# Fitting a nanobody to the toxin RelE

A surface that mixes charged helices, aromatic rings and a stretch of beta strand poses a chemical problem: a binder must cover nonpolar patches without leaving buried polar groups unpartnered. Here that surface belongs to RelE, an addiction module toxin from Pasteurellaceae, and the binder is a nanobody with binding loops CDR1, CDR2 and CDR3.

Target, possibly one domain of the protein: MYQVYSANKYIQEFIDKKVSDSDYQRLMDVLEFMPNTRPFWGVTRFKYIFLNGIFLLYEIDETNKLVVILGVKFNNERKTFNFTRTPTQIKTIQKWINS

Starting nanobody: QVQLQESGGGLVQAGGSLRLSCAASERARTLYAAGWFRQGPGKEREFAAAINNVGGSTYYADSVKGRFTISRDNDKNTVYLQMNSLKPDDTAVYYCAAGFSLDKDELLNPDSYDYWGQGTQVTVSS

Backbone model:
Amino acid sequence: MYQVYSANKYIQEFIDKKVSDSDYQRLMDVLEFMPNTRPFWGVTRFKYIFLNGIFLLYEIDETNKLVVILGVKFNNERKTFNFTRTPTQIKTIQKWINS
Amino acid sequence: QVQLQESGGGLVQAGGSLRLSCAASERARTLYAAGWFRQGPGKEREFAAAINNVGGSTYYADSVKGRFTISRDNDKNTVYLQMNSLKPDDTAVYYCAAGFSLDKDELLNPDSYDYWGQGTQVTVSS
């Protein structure tokens, strides 16, 4: 079972406020138990889930059994994911994933 | 929603023990850190203990080292504070907090925590 973390509070706030309990449970079932079964996002090392209009981007540290949610949005939003919006938290998590 | 609820407070004689619990909602499982803070009568809220959920490292205020133990049960999504050898000076409202800080110095700072419980009263009589 993987430990799942949100990269910053803005991701957690989206999940808390915009993601239903049933969708949350389905996302967490994948992230905690089967995160490595999902496709990569383009040529990046990041994986993604698309569920009920929610687009969720994450990364796996298989050695430490960690999953970090790097971005989440509604699919119809034009925002791109911003990996540097919370640089201290993201860099700290990336160190653990890459160490 | 992330919600934190403390329990286990009460009245205890000096030298006694209490175990505080902080039950976290399902959505708190993705947070990095949990901590306990306390506010005594006429005092500012102060750091007591913290645990880093990624590596499991624990941190304590000097005033509680050796007497208090913070721990976490990931299956129950609950953080505990075991308080032994209690002193009247430990009398306070104890608050559970959670957030995204992994750095030791940030874990001591209440401003680094994004979510807070309502508090539970601990009273230590002489």
């Amino acid at each position: 079972m993987y430990q799942v973390y949100s990269a910053n509070k803005y991701i957690q706030e989206f999940i808390d406020k915009k993601v239903s309990d049933s969708d949350y449970q389905r996302l967490m079932d994948v992230l905690e138990f089967m995160p490595n079964t999902r496709p990569f996002w383009g040529v990046t090392r990041f994986k993604y889930i698309f569920l009920n209009g929610i687009f969720l981007l994450y990364e796996i540290d298989e050695t430490n059994k960690l999953v970090v949610i790097l971005g989440v949005k509604f699919n119809n939003e034009r925002k791109t994911f911003n990996f540097t919006r919370t640089p201290t938290q993201i860099k700290t998590i990336q160190k653990w994933i890459n160490s | 929603q992330v919600q934190l609820q403390e329990s286990g407070g009460g009245l205890v004689q000096a030298g006694g023990s209490l175990r505080l619990s902080c039950a976290a909602s399902e959505r708190a499982r993705t947070l990095y850190a949990a901590g306990w803070f306390r506010q005594g009568p006429g005092k500012e809220r102060e750091f007591a203990a913290a645990i880093n959920n990624v590596g499991g490292s624990t941190y304590y205020a000097d005033s509680v080292k050796g007497r208090f133990t913070i721990s976490r049960d990931n299956d129950k999504n609950t953080v505990y504070l075991q308080m032994n050898s209690l002193k009247p000076d430990d009398t306070a409202v104890y608050y559970c907090a959670a957030g995204f800080s992994l750095d030791k110095d940030e874990l001591l700072n209440p401003d680094s925590y994004d979510y807070w419980g309502q508090g539970t009263q601990v009273t230590v009589s002489s």

All structures and outcomes here are computed, and none is measured in a laboratory. Numbering runs sequentially along each chain, without an antibody scheme. Each candidate carries substitutions in the nanobody and is compared with the baseline, the best design so far.

## CDR1 and CDR3 at the strand and helices

The starting nanobody has no reliable pose, so its contacts are unknown. With Thr30 to Asn and Tyr32 to Pro, both in CDR1, is it predicted to bind more tightly or more loosely?

Result: More tightly, and this candidate becomes the baseline. Asn30 pairs backbone to backbone with target Ser6 and hydrogen-bonds to the target's Val4 backbone and Tyr24. Pro32 rests on target Tyr5. Either substitution may help settle the loop.

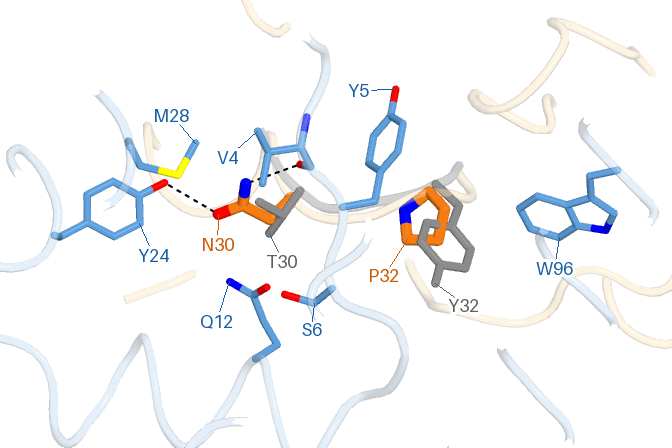
Thr30 to Asn and Tyr32 to Pro near target Tyr5, Ser6 and Tyr24, with old side chains gray, new ones orange and target residues blue. Dashes in these pictures mark polar contacts in a single prediction; the text goes by what most predictions agree on, which may be fewer bonds.

Leu31 packs against target Gln12, and CDR3's Phe100 against target Ser6, Asn8, Lys9 and Gln12. Do Leu31 to Glu and Phe100 to Leu weaken or strengthen the modelled grip?

Result: They weaken it greatly, leaving no dependable pose. Burying a charge or losing the broad ring could each be responsible.

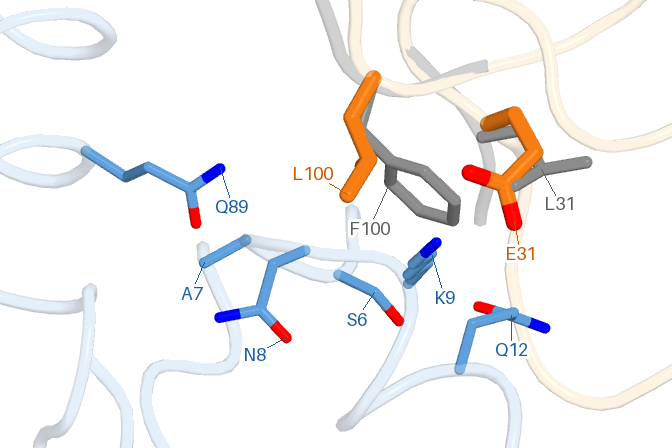
Leu31 to Glu and Phe100 to Leu, overlaid on the baseline pose near target Lys9 and Gln12.

CDR1's Arg27 forms a salt bridge with target Asp21, packs on Tyr24 and hydrogen-bonds to Gln12 and the backbone of Ile15, Val19 and Ser20. CDR3's Asp103 has no steady partner. Do Arg27 to Tyr and Asp103 to Leu reduce predicted affinity?

Result: Yes, sharply, and the pose becomes uncertain. Losing arginine's network is the likelier cause.

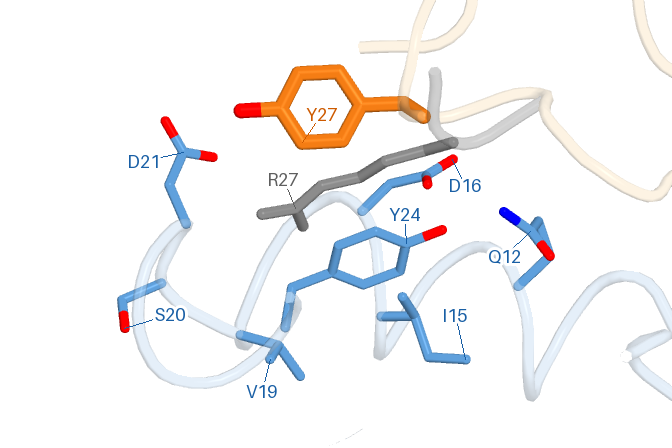
Arg27 to Tyr, overlaid on the baseline pose near target Ile15, Val19 and Asp21.

Asn30 bonds to target Val4, Ser6 and Tyr24, while Leu31 touches target Gln12. After Asn30 to Thr and Leu31 to Ile, is predicted binding stronger or weaker?

Result: Much stronger, and both substitutions enter the baseline. Thr30 keeps the Ser6 pairing, packs on target Val4, Tyr5 and Met28, and hydrogen-bonds to Gln12. Ile31 still touches Gln12, and the nanobody's Glu26 gains a backbone hydrogen bond to target Tyr24. This comparison alone cannot assign the credit.

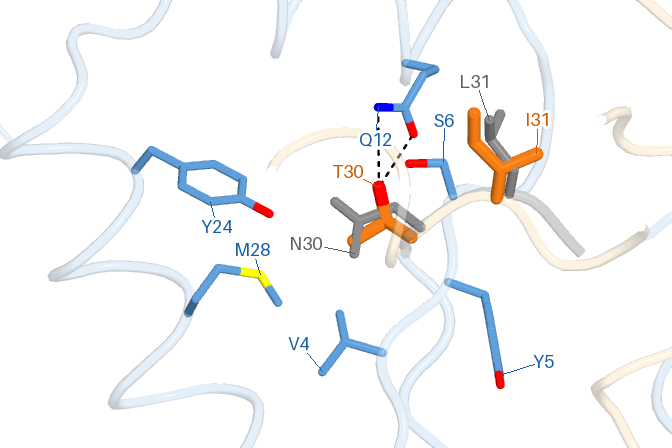
Asn30 to Thr and Leu31 to Ile beside target Val4, Ser6, Gln12 and Met28.

## Charged partners and aromatic surfaces

Arg27 has a salt bridge to target Asp21, and CDR3's Asp114 has one to target Lys9. What do Arg27 to Lys and Asp114 to Pro do to the predicted strength of the complex?

Result: They weaken it severely, and no reliable pose emerges. Lysine keeps the charge but offers fewer hydrogen bonds, while proline cannot form a salt bridge; either may matter.

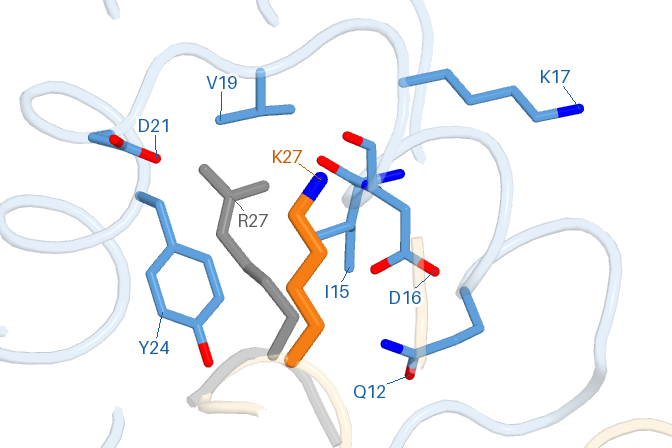
Arg27 to Lys, overlaid on the baseline pose near target Ile15, Val19 and Asp21.

Ile31 lies against target Gln12, and Asp114 pairs with target Lys9. Do Ile31 to Ser and Asp114 to Asn improve predicted recognition?

Result: No, it worsens considerably. Ser31 only grazes target Tyr5, and Asn114 touches Lys9 without the salt bridge. Lost packing and lost charge are both plausible causes.

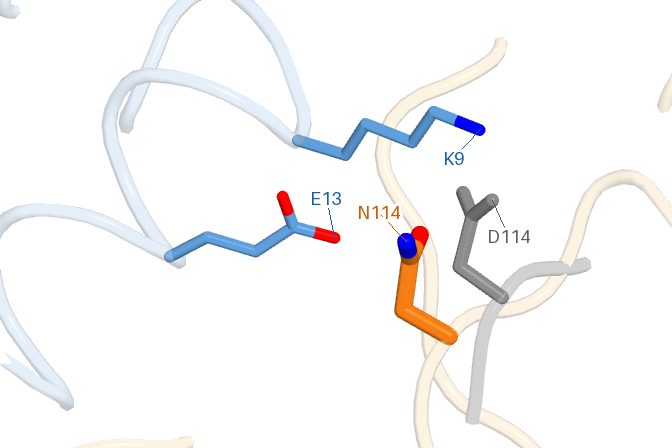
Asp114 to Asn beside target Lys9 and Glu13.

Pro32 packs on target Tyr5 and Trp96, and CDR3's Tyr115 on target Gln12. With Pro32 to Ile and Tyr115 to Glu, is modelled binding tighter or looser?

Result: Far looser, with no trustworthy pose. The candidate gives up both proline's backbone restraint and an aromatic contact, and either loss could explain this.

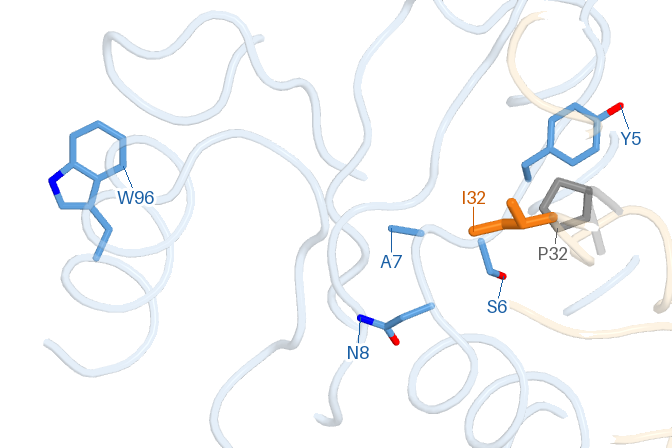
Pro32 to Ile near target Tyr5 and Trp96.

Pro32 and CDR3's Leu102 both touch target Trp96. Do Pro32 to Ile and Leu102 to Gly weaken or strengthen the predicted grip?

Result: They weaken it greatly. Ile32 keeps proline's partners and adds target Ile93, but Gly102 merely brushes target Thr92 and Trp96. Looser loops or poorer coverage of the tryptophan may be responsible.

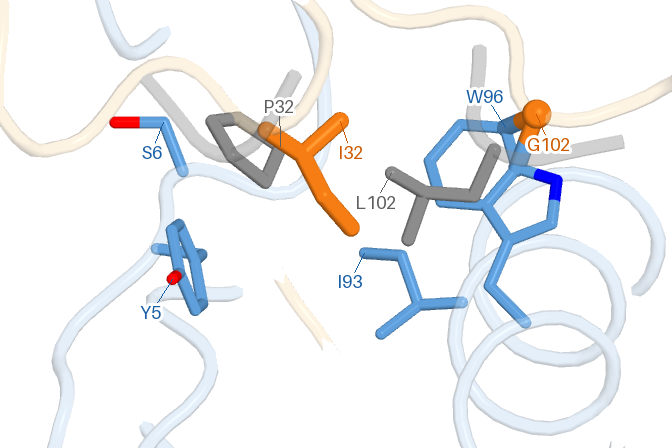
Pro32 to Ile and Leu102 to Gly around target Tyr5, Ile93 and Trp96.

Arg27 makes its polar network around target Asp21, and CDR2's Asn53 touches target Tyr5. Do Arg27 to Trp and Asn53 to His reduce predicted affinity?

Result: Yes, by a wide margin. His53 still touches Tyr5. Trp27 packs on target Ile15, Asp16, Asp21 and Tyr24 but loses the salt bridge and the bonds to the target backbone, probably a poor exchange.

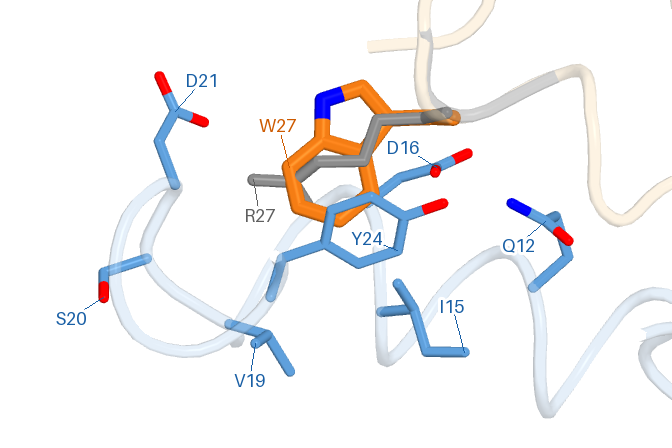
Arg27 to Trp among target Ile15, Asp16, Asp21 and Tyr24.

Leu102 covers target Trp96, and in this baseline Asp103 forms a salt bridge with target Lys95. After Leu102 to Ile and Asp103 to Tyr, is predicted binding stronger or weaker?

Result: Weaker. Neither new residue holds a steady contact, so either lost interaction could account for the decline.

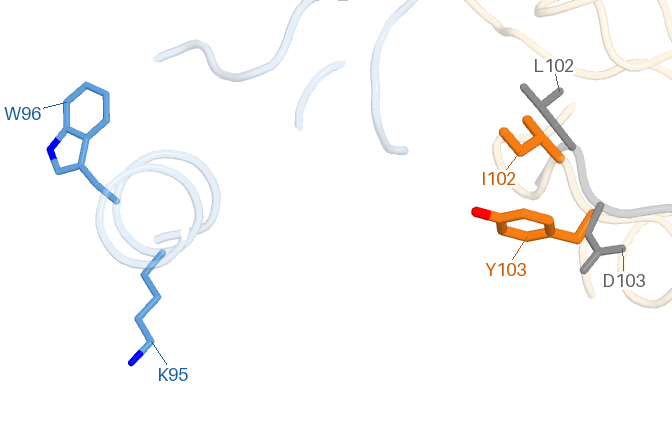
Leu102 to Ile and Asp103 to Tyr near target Lys95 and Trp96.

## Around target Tyr5, Gln12 and Tyr24

Arg27 links target Asp21 with the backbone of Ile15 and Val19. What does Arg27 to Tyr, on its own, do to the predicted strength of the complex?

Result: It weakens it greatly. Tyr27 hydrogen-bonds to Asp21 and the Val19 backbone and packs on Ile15, Asp16 and Tyr24. A neutral hydroxyl apparently cannot replace arginine's charged group with its several donors.

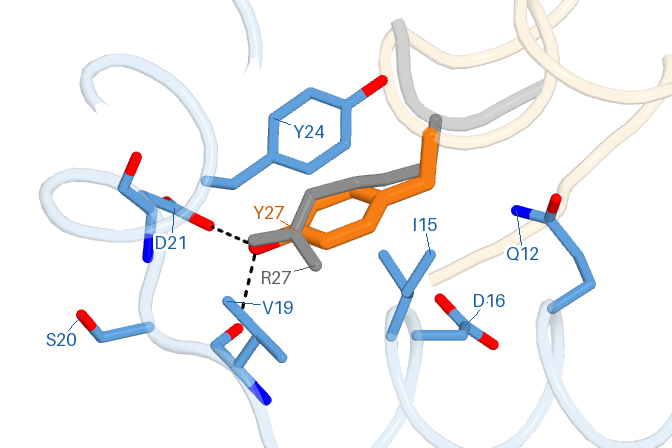
Arg27 to Tyr among target Ile15, Val19, Asp21 and Tyr24.

Ile31 touches target Gln12, while Pro32 sits against target Tyr5 and Trp96. Do Ile31 to Leu and Pro32 to His improve predicted recognition?

Result: No, it becomes much worse. Leu31 keeps Gln12. His32 packs on Tyr5 and Ala7 and bonds to the Ser6 backbone but leaves Trp96. The nanobody's Phe100 and Asp114 also lose some packing, suggesting a shifted fit.

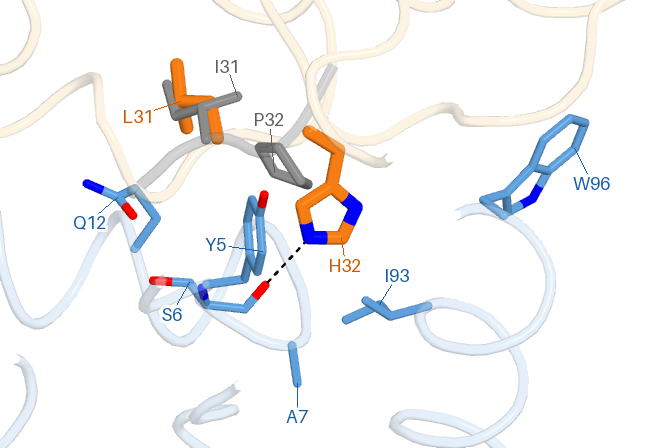
Ile31 to Leu and Pro32 to His near target Tyr5, Gln12 and Trp96.

Tyr115 leans on target Gln12. With Tyr115 to Ser, is predicted binding tighter or looser?

Result: Looser. Ser115 makes no steady contact, probably because it is too short, and Glu26 loses its backbone bond to target Tyr24.

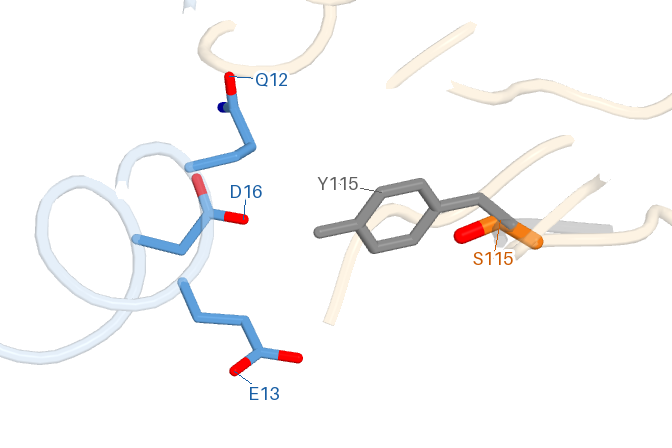
Tyr115 to Ser near target Gln12, Glu13 and Asp16.

Thr30 packs on target Val4, Tyr5 and Met28 and bonds to Ser6 and Gln12; Leu102 touches target Trp96. Do Thr30 to Ile and Leu102 to Val weaken or strengthen the modelled grip?

Result: They weaken it. Ile30 adds packing on target Ile15 but cannot hydrogen-bond to Gln12, while the smaller Val102 still reaches Trp96. The lost hydroxyl may contribute.

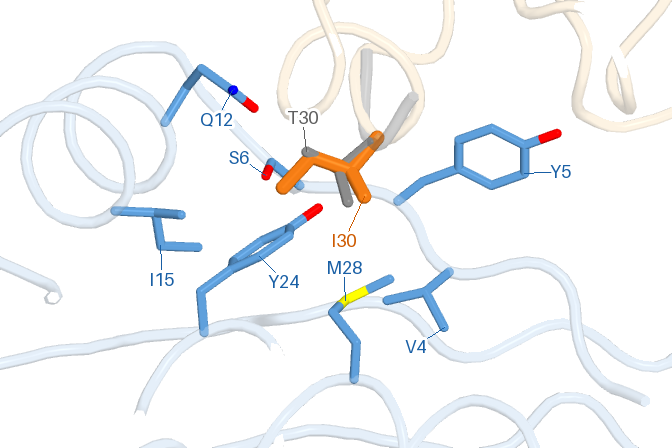
Thr30 to Ile among target Val4, Gln12, Ile15 and Met28.

Thr30 sits between the target's strand and Gln12. Does Thr30 to Lys reduce predicted affinity?

Result: Yes, steeply. Lys30 gains a salt bridge to target Glu32 but loses Tyr5 and Gln12, and the nanobody's Glu26 leaves target Tyr24. The long side chain probably fits this space poorly.

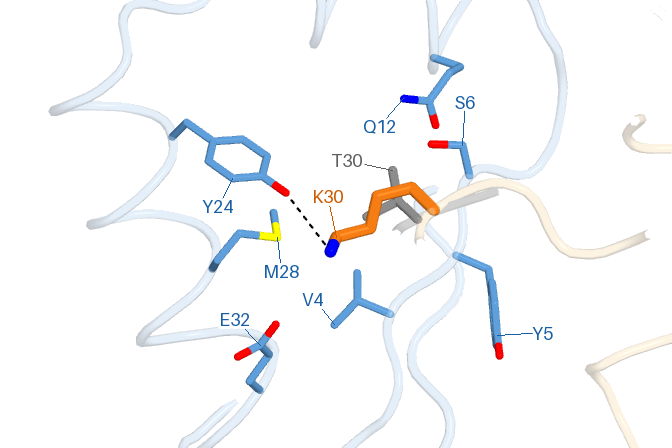
Thr30 to Lys near target Val4, Met28 and Glu32.

Thr30 combines nonpolar packing with a hydrogen bond to target Gln12. After Thr30 to Asn, is predicted binding stronger or weaker?

Result: Stronger, and this becomes the baseline. Asn30 again bonds to the target's Val4 backbone and Tyr24, which seems to suit this spot better. The nanobody's Arg29 gains a bond to target Tyr24, and its Val54 meets target Leu66. This candidate differs from the first only by Leu31 to Ile, so isoleucine likely drives the earlier large gain, although the contacts do not show why.

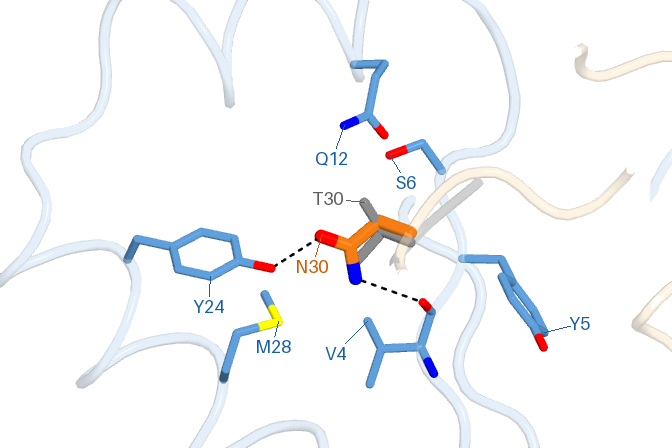
Thr30 to Asn beside target Val4, Ser6 and Tyr24.

Asn30 bonds to target Val4, Ser6 and Tyr24, and Pro32 touches target Tyr5 and Trp96. What do Asn30 to Thr and Pro32 to Tyr do to the predicted strength of the complex?

Result: They weaken it greatly. Thr30 resumes its former contacts, Tyr32 touches both rings, and the new Arg29 and Val54 contacts vanish. Threonine alone costs less, so losing proline probably adds to the damage, perhaps by freeing the loop.

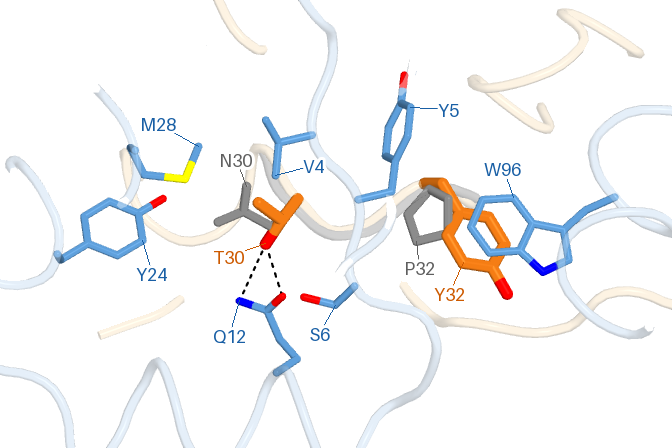
Asn30 to Thr and Pro32 to Tyr near target Tyr5, Tyr24 and Trp96.

## What RelE asks of a binder

The best design carries Thr30 to Asn, Leu31 to Ile and Tyr32 to Pro. It has a confidently modelled interface and is predicted to bind far better than the start.

Final nanobody: QVQLQESGGGLVQAGGSLRLSCAASERARNIPAAGWFRQGPGKEREFAAAINNVGGSTYYADSVKGRFTISRDNDKNTVYLQMNSLKPDDTAVYYCAAGFSLDKDELLNPDSYDYWGQGTQVTVSS

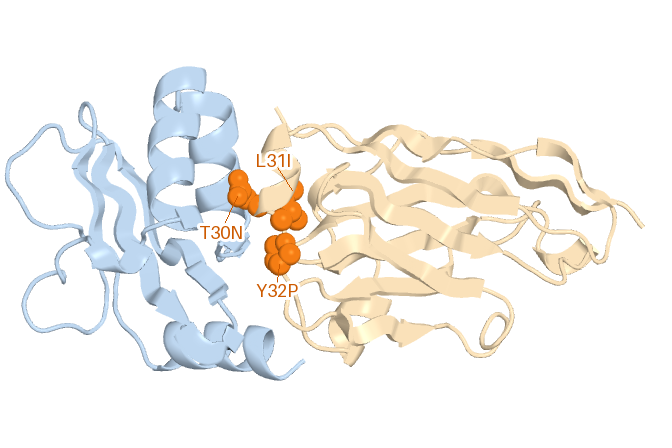
The final complex, target pale blue and nanobody pale orange, with side chains that differ from the start as orange spheres.

The predictions favor an interface centered on CDR1. Position 27 wants arginine, for target Asp21 and the nearby backbone. Position 30 wants a compact polar side chain, preferably asparagine, beside the target's strand and Tyr24. Isoleucine is favored at 31, against target Gln12, and proline at 32, against target Tyr5 and Trp96.

In CDR3, the predictions favor keeping aromatic Phe100, nonpolar Leu102 on target Trp96 and acidic Asp114 on target Lys9, though these are only ever changed alongside other positions. Tyr115 is preferred over serine. In CDR2, Asn53 and Val54 add packing on target Tyr5.

The predictions argue against aromatic rings at 27, lysine at 30 and replacing Pro32. Extra packing or a new salt bridge does not by itself improve predicted binding.